# Shaping a minibinder for a putative acetyltransferase

The target is a putative acetyltransferase from Betaproteobacteria.

Target sequence: MNNQLTGASRTFVVVDEENRVLAFYAMAAGAVSQQWATSSVRRNMPDPVPVMVLGRLAVDRRTQGLKLGAAMLQDAVSRAIAVSQNTGVRALLVHALHEHAKQFYEHYGFQESPQHPMTLMLRLNTVKA

Starting binder: QNLSESELEKILKKYGLKLYPLSKMDKDEFIEFIKKFAENIEEAKETDFDFDVKSLKEVIKLLEKDYKEYKKKFKQ

A model of the two together, with the target as the first chain:
Amino acid sequence: MNNQLTGASRTFVVVDEENRVLAFYAMAAGAVSQQWATSSVRRNMPDPVPVMVLGRLAVDRRTQGLKLGAAMLQDAVSRAIAVSQNTGVRALLVHALHEHAKQFYEHYGFQESPQHPMTLMLRLNTVKA
Amino acid sequence: QNLSESELEKILKKYGLKLYPLSKMDKDEFIEFIKKFAENIEEAKETDFDFDVKSLKEVIKLLEKDYKEYKKKFKQ
């Protein structure tokens, strides 16, 4: 297993006023091997490279008109950037299950792993000073 | 820049929705959440992206595992 969860998981749920669950996502600290990382992500980093992993993102099909999926991805990216500013986390990593999901992540700047085309990562703005 | 709402915040306000970190639920809230989740959520199918959720039972197991891990770390 070249990437794995190594830290605390955080799960966020979206509910309506009747406490119905409409969406959720989970994000956890993890690591990816240098072989799986893109060149910009692995440069000057240990092996494995510390990352955040977007592990689950699900939206109830009845809410498709609300654009929750895109908004929740944006929220997850913002949280990962905040984490990277205070830690050695280099990237946000995701595993796309099919081509439509992959294209969605690529639209938001994720880049595929050289070893596993359905694994994508987004280099975060980390402080290098 | 920090005066603008995020897109998620805009959607939450527009539709009367709440974003809840799972770790902030007490045990009674979590039990109620799981019951409502089981009653009301359909299998996830989303055109923006997918999450491979094959059955409601599998989703419930994952959420219970995550909740137990959160509470073990906080000794709840």

All structures and binding outcomes here are computed rather than measured, and may be mistaken.

## Design 1

Y15A, P21A and F51A remove rings from the binder's first helix, strand and a loop. The starting binder cannot be placed reliably, so its contacts are unknown. Do these substitutions weaken binding?

Prediction: Yes. Placement remains uncertain, so contacts cannot explain why.

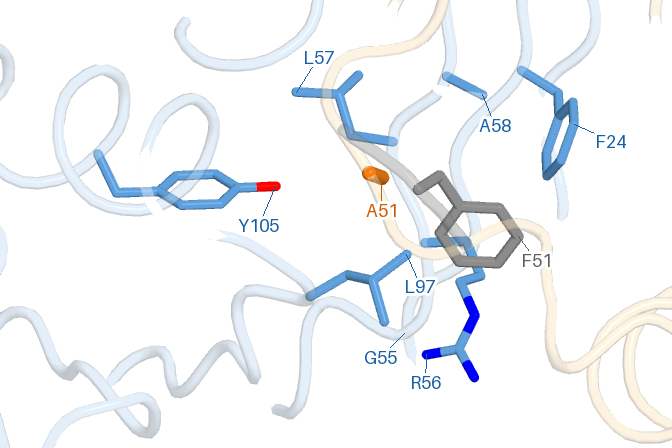
F51A near target Leu57 and Leu97, with the old side chain gray, the new orange and target residues blue. In every panel, a dashed line is a polar contact in that particular model; the text counts only contacts that most of the models share.

## Design 2

L8V and F33L shrink hydrophobic side chains in binder helices 1 and 2, while K45E reverses a charge in helix 3. Would this variant lose grip?

Prediction: Yes, its grip would be looser than the starting binder's, with its position still unresolved.

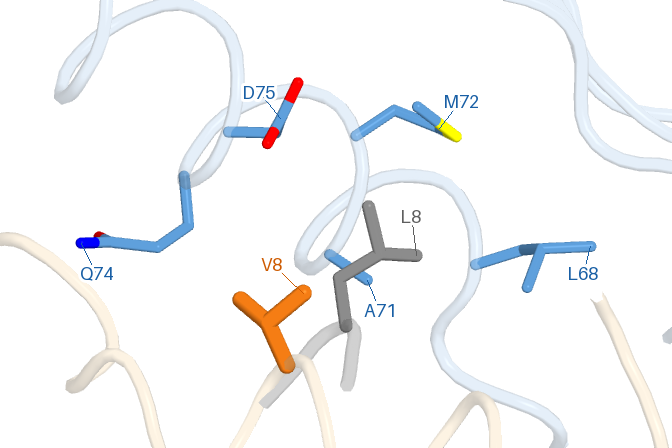
L8V near target Ala71, Met72 and Asp75.

## Design 3

Y20W enlarges a ring on the binder's strand, and D66L removes a charge from helix 4. Does this variant outperform the starting binder?

Prediction: No, it underperforms, and no dependable binding arrangement emerges.

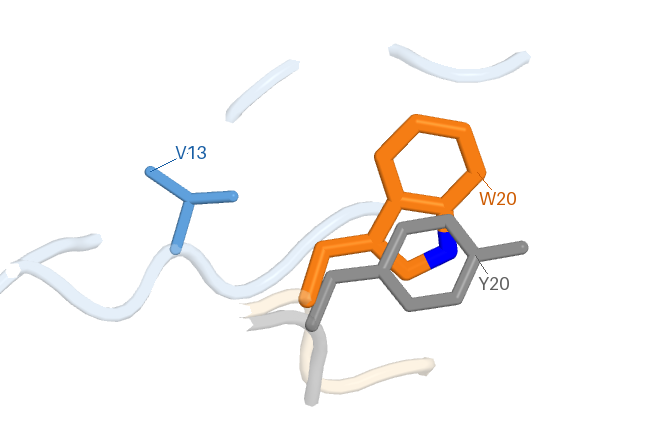
Y20W beside target Val13.

## Design 4

L8I reshapes a side chain in binder helix 1, while F37Y and F49Y add hydroxyls in helix 2 and a loop. True or false: binding changes very little?

Prediction: False; binding deteriorates despite the conservative chemistry, with no trustworthy contacts to interpret.

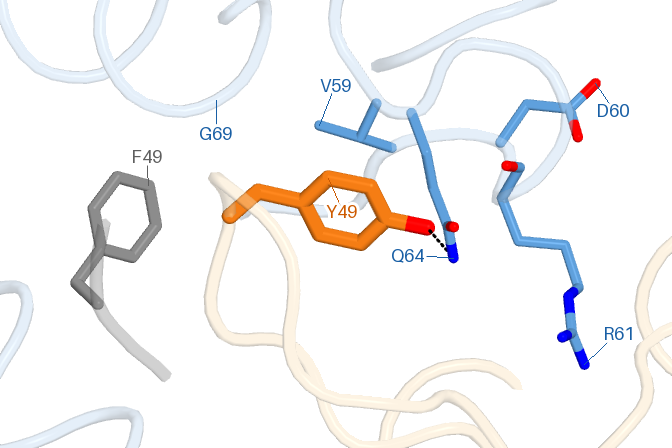
F49Y near target Val59, Asp60 and Arg61, with the old binder overlaid on the new pose.

## Design 5

F33W enlarges a ring in binder helix 2, F51L removes one from a loop, and V59T adds polarity to helix 4. What happens to target engagement?

Prediction: It probably weakens. Where the binder sits remains unclear.

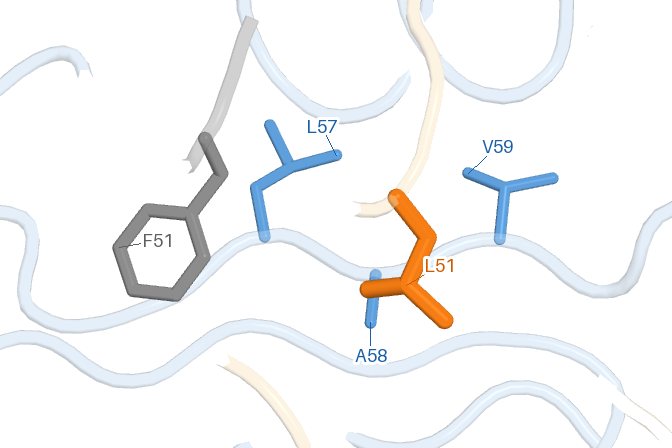
F51L near target Leu57, Ala58 and Val59, with the old binder overlaid.

## Design 6

L17I reshapes a binder loop residue, L19A trims the strand, and K45R keeps a positive charge in helix 3. Do they favor binding or disfavor it?

Prediction: They disfavor it, again without a reliable placement. The starting binder remains the best design so far.

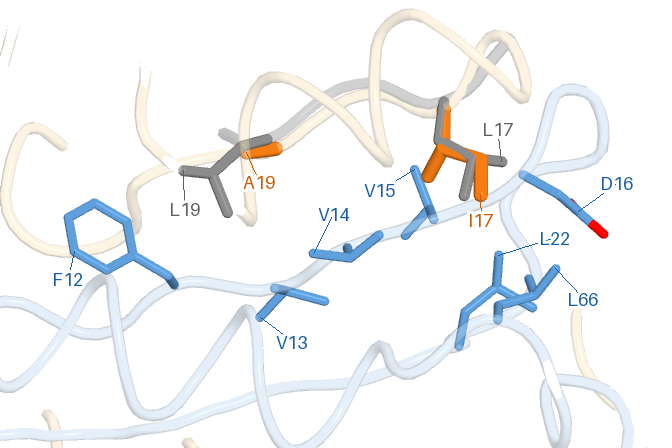
L17I and L19A near target Phe12, Val14 and Leu22.

## Design 7

Y20I and Y70Q replace tyrosines in the binder's strand and helix 4. Do they weaken binding?

Prediction: No, they strengthen it, and both are kept. A credible interface appears: binder Ile20 forms a backbone hydrogen bond with target Val13 and rests against target Val15, while binder Gln70 grazes target Ser9, Arg10 and Thr11. Isoleucine's preference for strands may encourage this pairing, though neither substitution is tested alone.

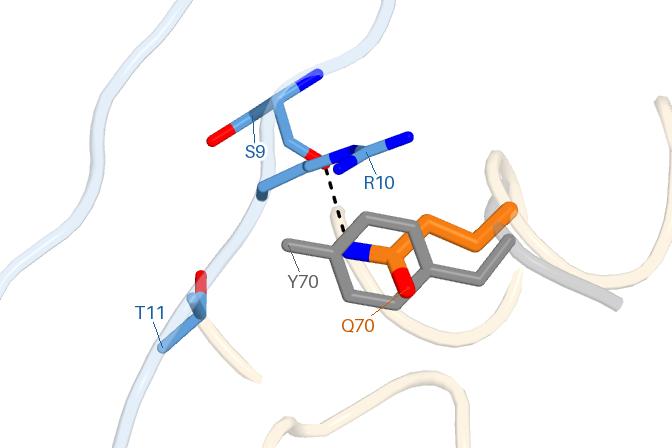
Y70Q near target Ser9, Arg10 and Thr11.

## Design 8

T47E and D48Y change loop residues touching target Arg62 and Arg61, respectively. L62I alters a helix 4 residue without lasting target contact. Would this variant lose grip?

Prediction: No, its grip would tighten, and all three carry forward. Binder Tyr48 bonds backbone to backbone with target Arg61, binder Ile62 meets target Phe24 and Arg56, and binder Glu47 has no stable partner. The added bonding and packing may share the credit.

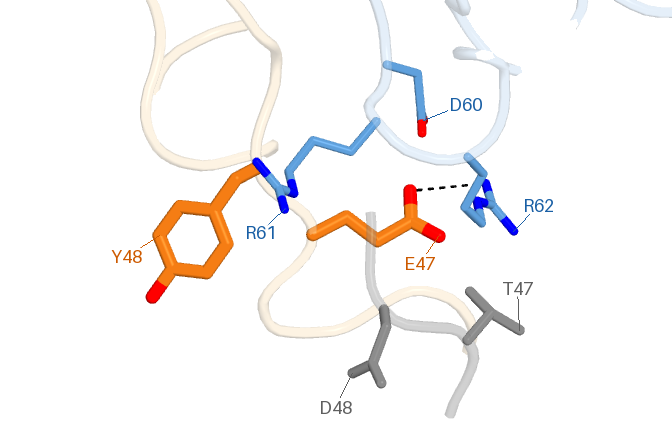
D48Y and T47E near target Arg61 and Arg62, with the old binder overlaid.

## Design 9

D52S and K73A shorten loop residues lying against target Arg56 and Ala8, respectively. Does this variant outperform the best design so far?

Prediction: No, it is about on par, and neither is kept. Both contacts fade, suggesting that they contribute little here.

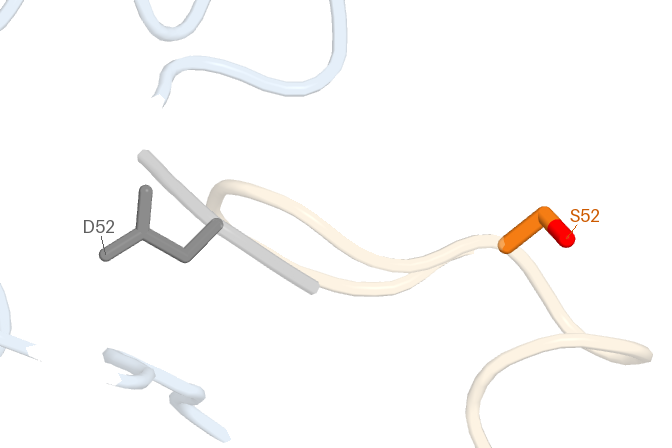
D52S, with the old binder overlaid and no target residue close enough to draw.

## Design 10

K18T changes a strand residue whose backbone pairs with target Val15. E47K reverses a loop charge that lacks a steady partner. True or false: binding changes very little?

Prediction: False; binding deteriorates, and both are dropped. The strand bond survives. Binder Lys47 gains a backbone bond to target Arg61 but lies beside target Arg62, so repulsion between positive charges may contribute, as may contacts lost elsewhere.

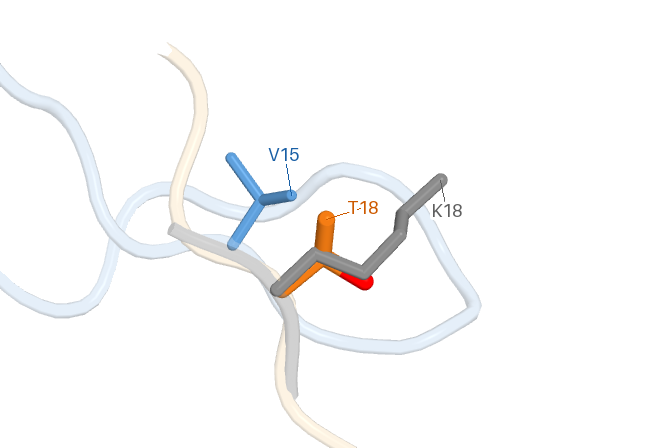
K18T beside target Val15.

## Design 11

L19M changes a strand residue touching target Phe12. N40I and D52S change loop residues touching target Arg20 and Arg56, respectively. What happens to engagement?

Prediction: Probably little changes, and none is kept. Binder Met19 additionally reaches target Val14 and Met72, binder Ile40 retains its neighbor, and binder Ser52 bonds to the backbone of target Leu57. These extra contacts bring no evident net benefit.

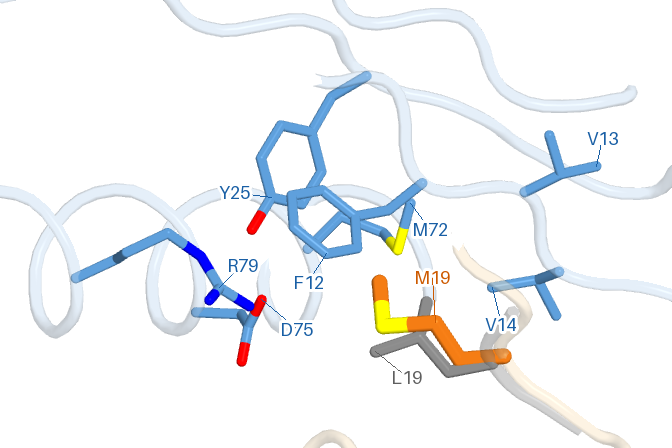
L19M near target Phe12, Val14 and Met72.

## Design 12

F37Q puts an amide in place of a helix 2 ring resting on target Val21. Does it favor binding or disfavor it?

Prediction: It favors binding greatly and is kept. Binder Gln37 hydrogen-bonds to the backbone of target Asn19 and Val21 while lying against target Arg20 and Val21. Glutamine probably satisfies polar backbone groups in this loop, as phenylalanine cannot. Binder Glu47 also gains a salt bridge with target Arg61.

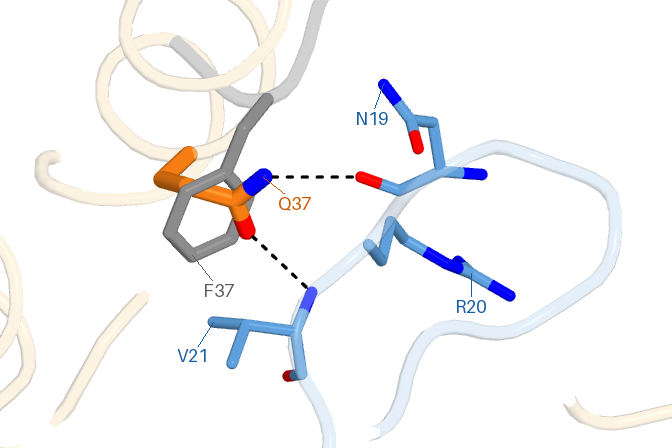
F37Q beside target Asn19, Arg20 and Val21.

## Design 13

Q37R replaces that hydrogen-bonding glutamine. In a binder loop, E47T removes the charge paired with target Arg61, and F49D replaces a ring covering target Ala58, Val59 and Asp60. Do they weaken binding?

Prediction: Yes, severely, and they are discarded. The binder can no longer be placed reliably. Losing the amide, salt bridge and aromatic packing together is a plausible cause, but their shares are unknown.

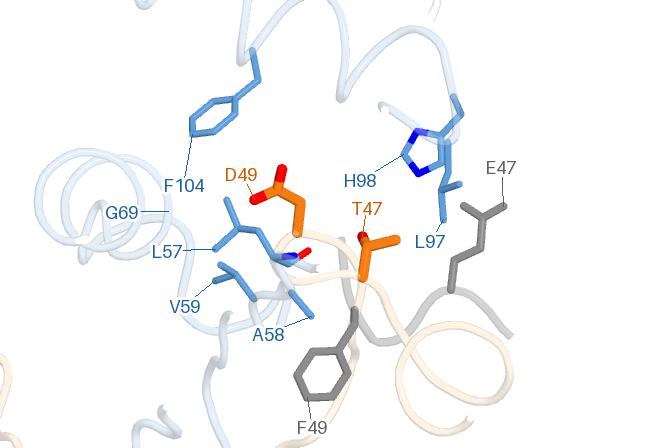
F49D and E47T near target Ala58 and Val59, with the variant overlaid on the earlier pose.

## Design 14

L22M changes a loop residue backbone-paired with target Thr11. E47I removes the charge facing target Arg61, and F49N replaces the ring over target Ala58 to Asp60. Would this variant lose grip?

Prediction: Yes, its grip would loosen greatly, so none is kept. The binder shifts: its Met22 stays paired, its Ile47 moves to target Phe24 and Arg56, and its Asn49 only brushes that arginine. As in design 13, positions 47 and 49 change together, suggesting that one or both anchor this loop.

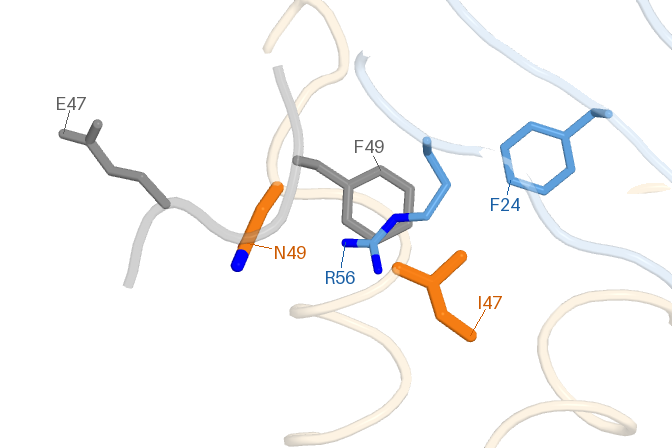
F49N and E47I near target Phe24 and Arg56, with the old binder overlaid.

## Design 15

L12E charges a helix 1 residue touching target Val14. L17V shortens a loop residue against target Val14, Asp16 and Leu22. Y48K replaces a loop tyrosine hydrogen-bonded to target Arg61 and Arg62. Does this variant outperform the best design so far?

Prediction: No, it falls far behind and is set aside, with no dependable placement. Charge on a hydrophobic patch, reduced packing and lysine near arginines could each contribute.

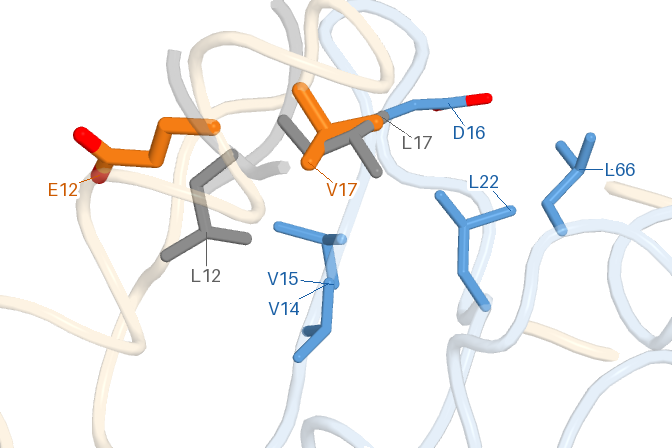
L17V and L12E near target Val14, Asp16 and Leu22.

## Design 16

E7L replaces a helix 1 glutamate skimming target Ala71 and Gln74. L19M changes the strand residue on target Phe12, and V53A trims a loop residue against target Ala58. True or false: binding changes very little?

Prediction: False; binding improves, and all three are kept. Binder Leu7 settles against target Ala71 and makes a backbone hydrogen bond to target Gln74. Binder Met19 again adds target Val14 and Met72, while binder Ala53 makes only faint contact. Binder Glu43 and Asp66 gain salt bridges with target Arg62 and Arg56, respectively, as binder Glu47 loses its own. Broader hydrophobic coverage may help, although design 11 includes L19M without improving.

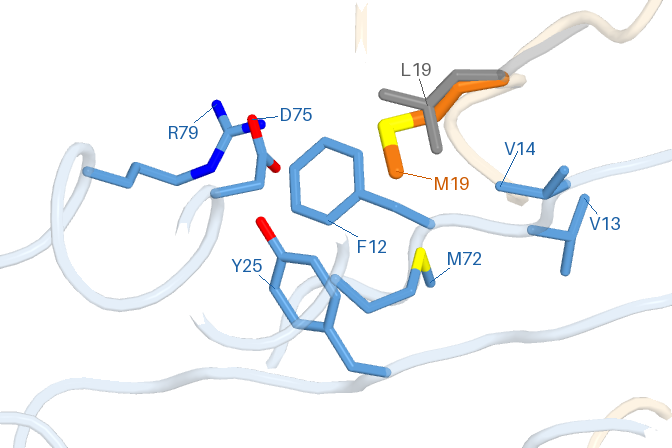
L19M among target Phe12, Val14 and Met72.

## Design 17

D52S alone changes a loop residue that now touches target Arg56, Leu57 and Leu97 and hydrogen-bonds to the Leu57 backbone. What happens to engagement?

Prediction: Probably little changes, and aspartate stays. Serine preserves the bonds to target Leu57. Together with designs 9 and 11, this suggests that the charge is dispensable.

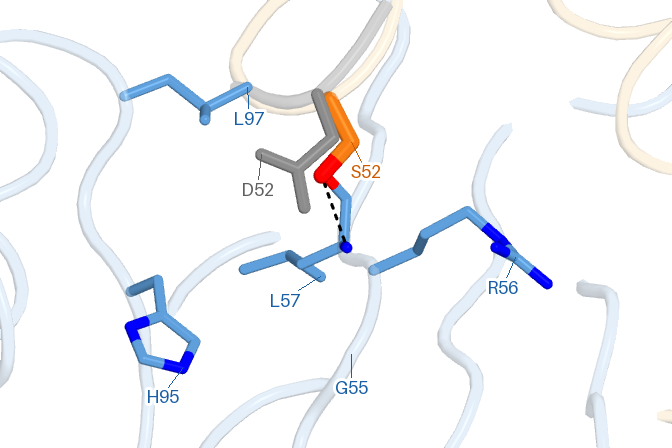
D52S near target Arg56, Leu57 and Leu97.

## What the predictions favor

Design 16 is the best overall, predicted to bind far better than the start, with a confidently modelled interface. It carries E7L, L19M, Y20I, F37Q, T47E, D48Y, V53A, L62I and Y70Q.

Final binder: QNLSESLLEKILKKYGLKMIPLSKMDKDEFIEFIKKQAENIEEAKEEYFDFDAKSLKEVIKILEKDYKEQKKKFKQ

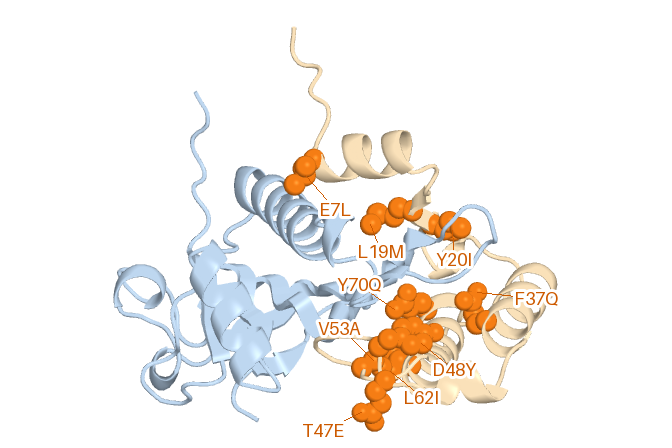
The final complex, with the target pale blue, the binder pale orange and side chains that differ from the start as orange spheres.

The predictions favor a binder that satisfies the target's backbone. Binder residues 18, 20 and 22 pair with target Val15, Val13 and Thr11, while binder residues 48, 50 and 52 pair with target Arg61, Val59 and Leu57. The clearest side-chain preference is glutamine at binder position 37, bonding to the target's Asn19 to Val21 loop. Binder position 52 accepts aspartate or serine.

Other preferences rest on grouped substitutions and modelled contacts. On the binder, they point to hydrophobic side chains at 7, 8, 12, 17 and 19 along the target's Phe12, Val14 and Ala71 surface, aliphatic ones at 59, 62 and 63 against target Phe24, and aromatic rings at 33, 48, 49 and 51. They also support binder Ile20 in the strand, binder Gln70 bonding to target Ser9 and Thr11, and acidic binder residues at 43, 50 and 66 opposite the target's arginines.

The predictions argue against positive charges facing target Arg61 and Arg62, charge against target Val14, and small polar replacements for binder Phe49.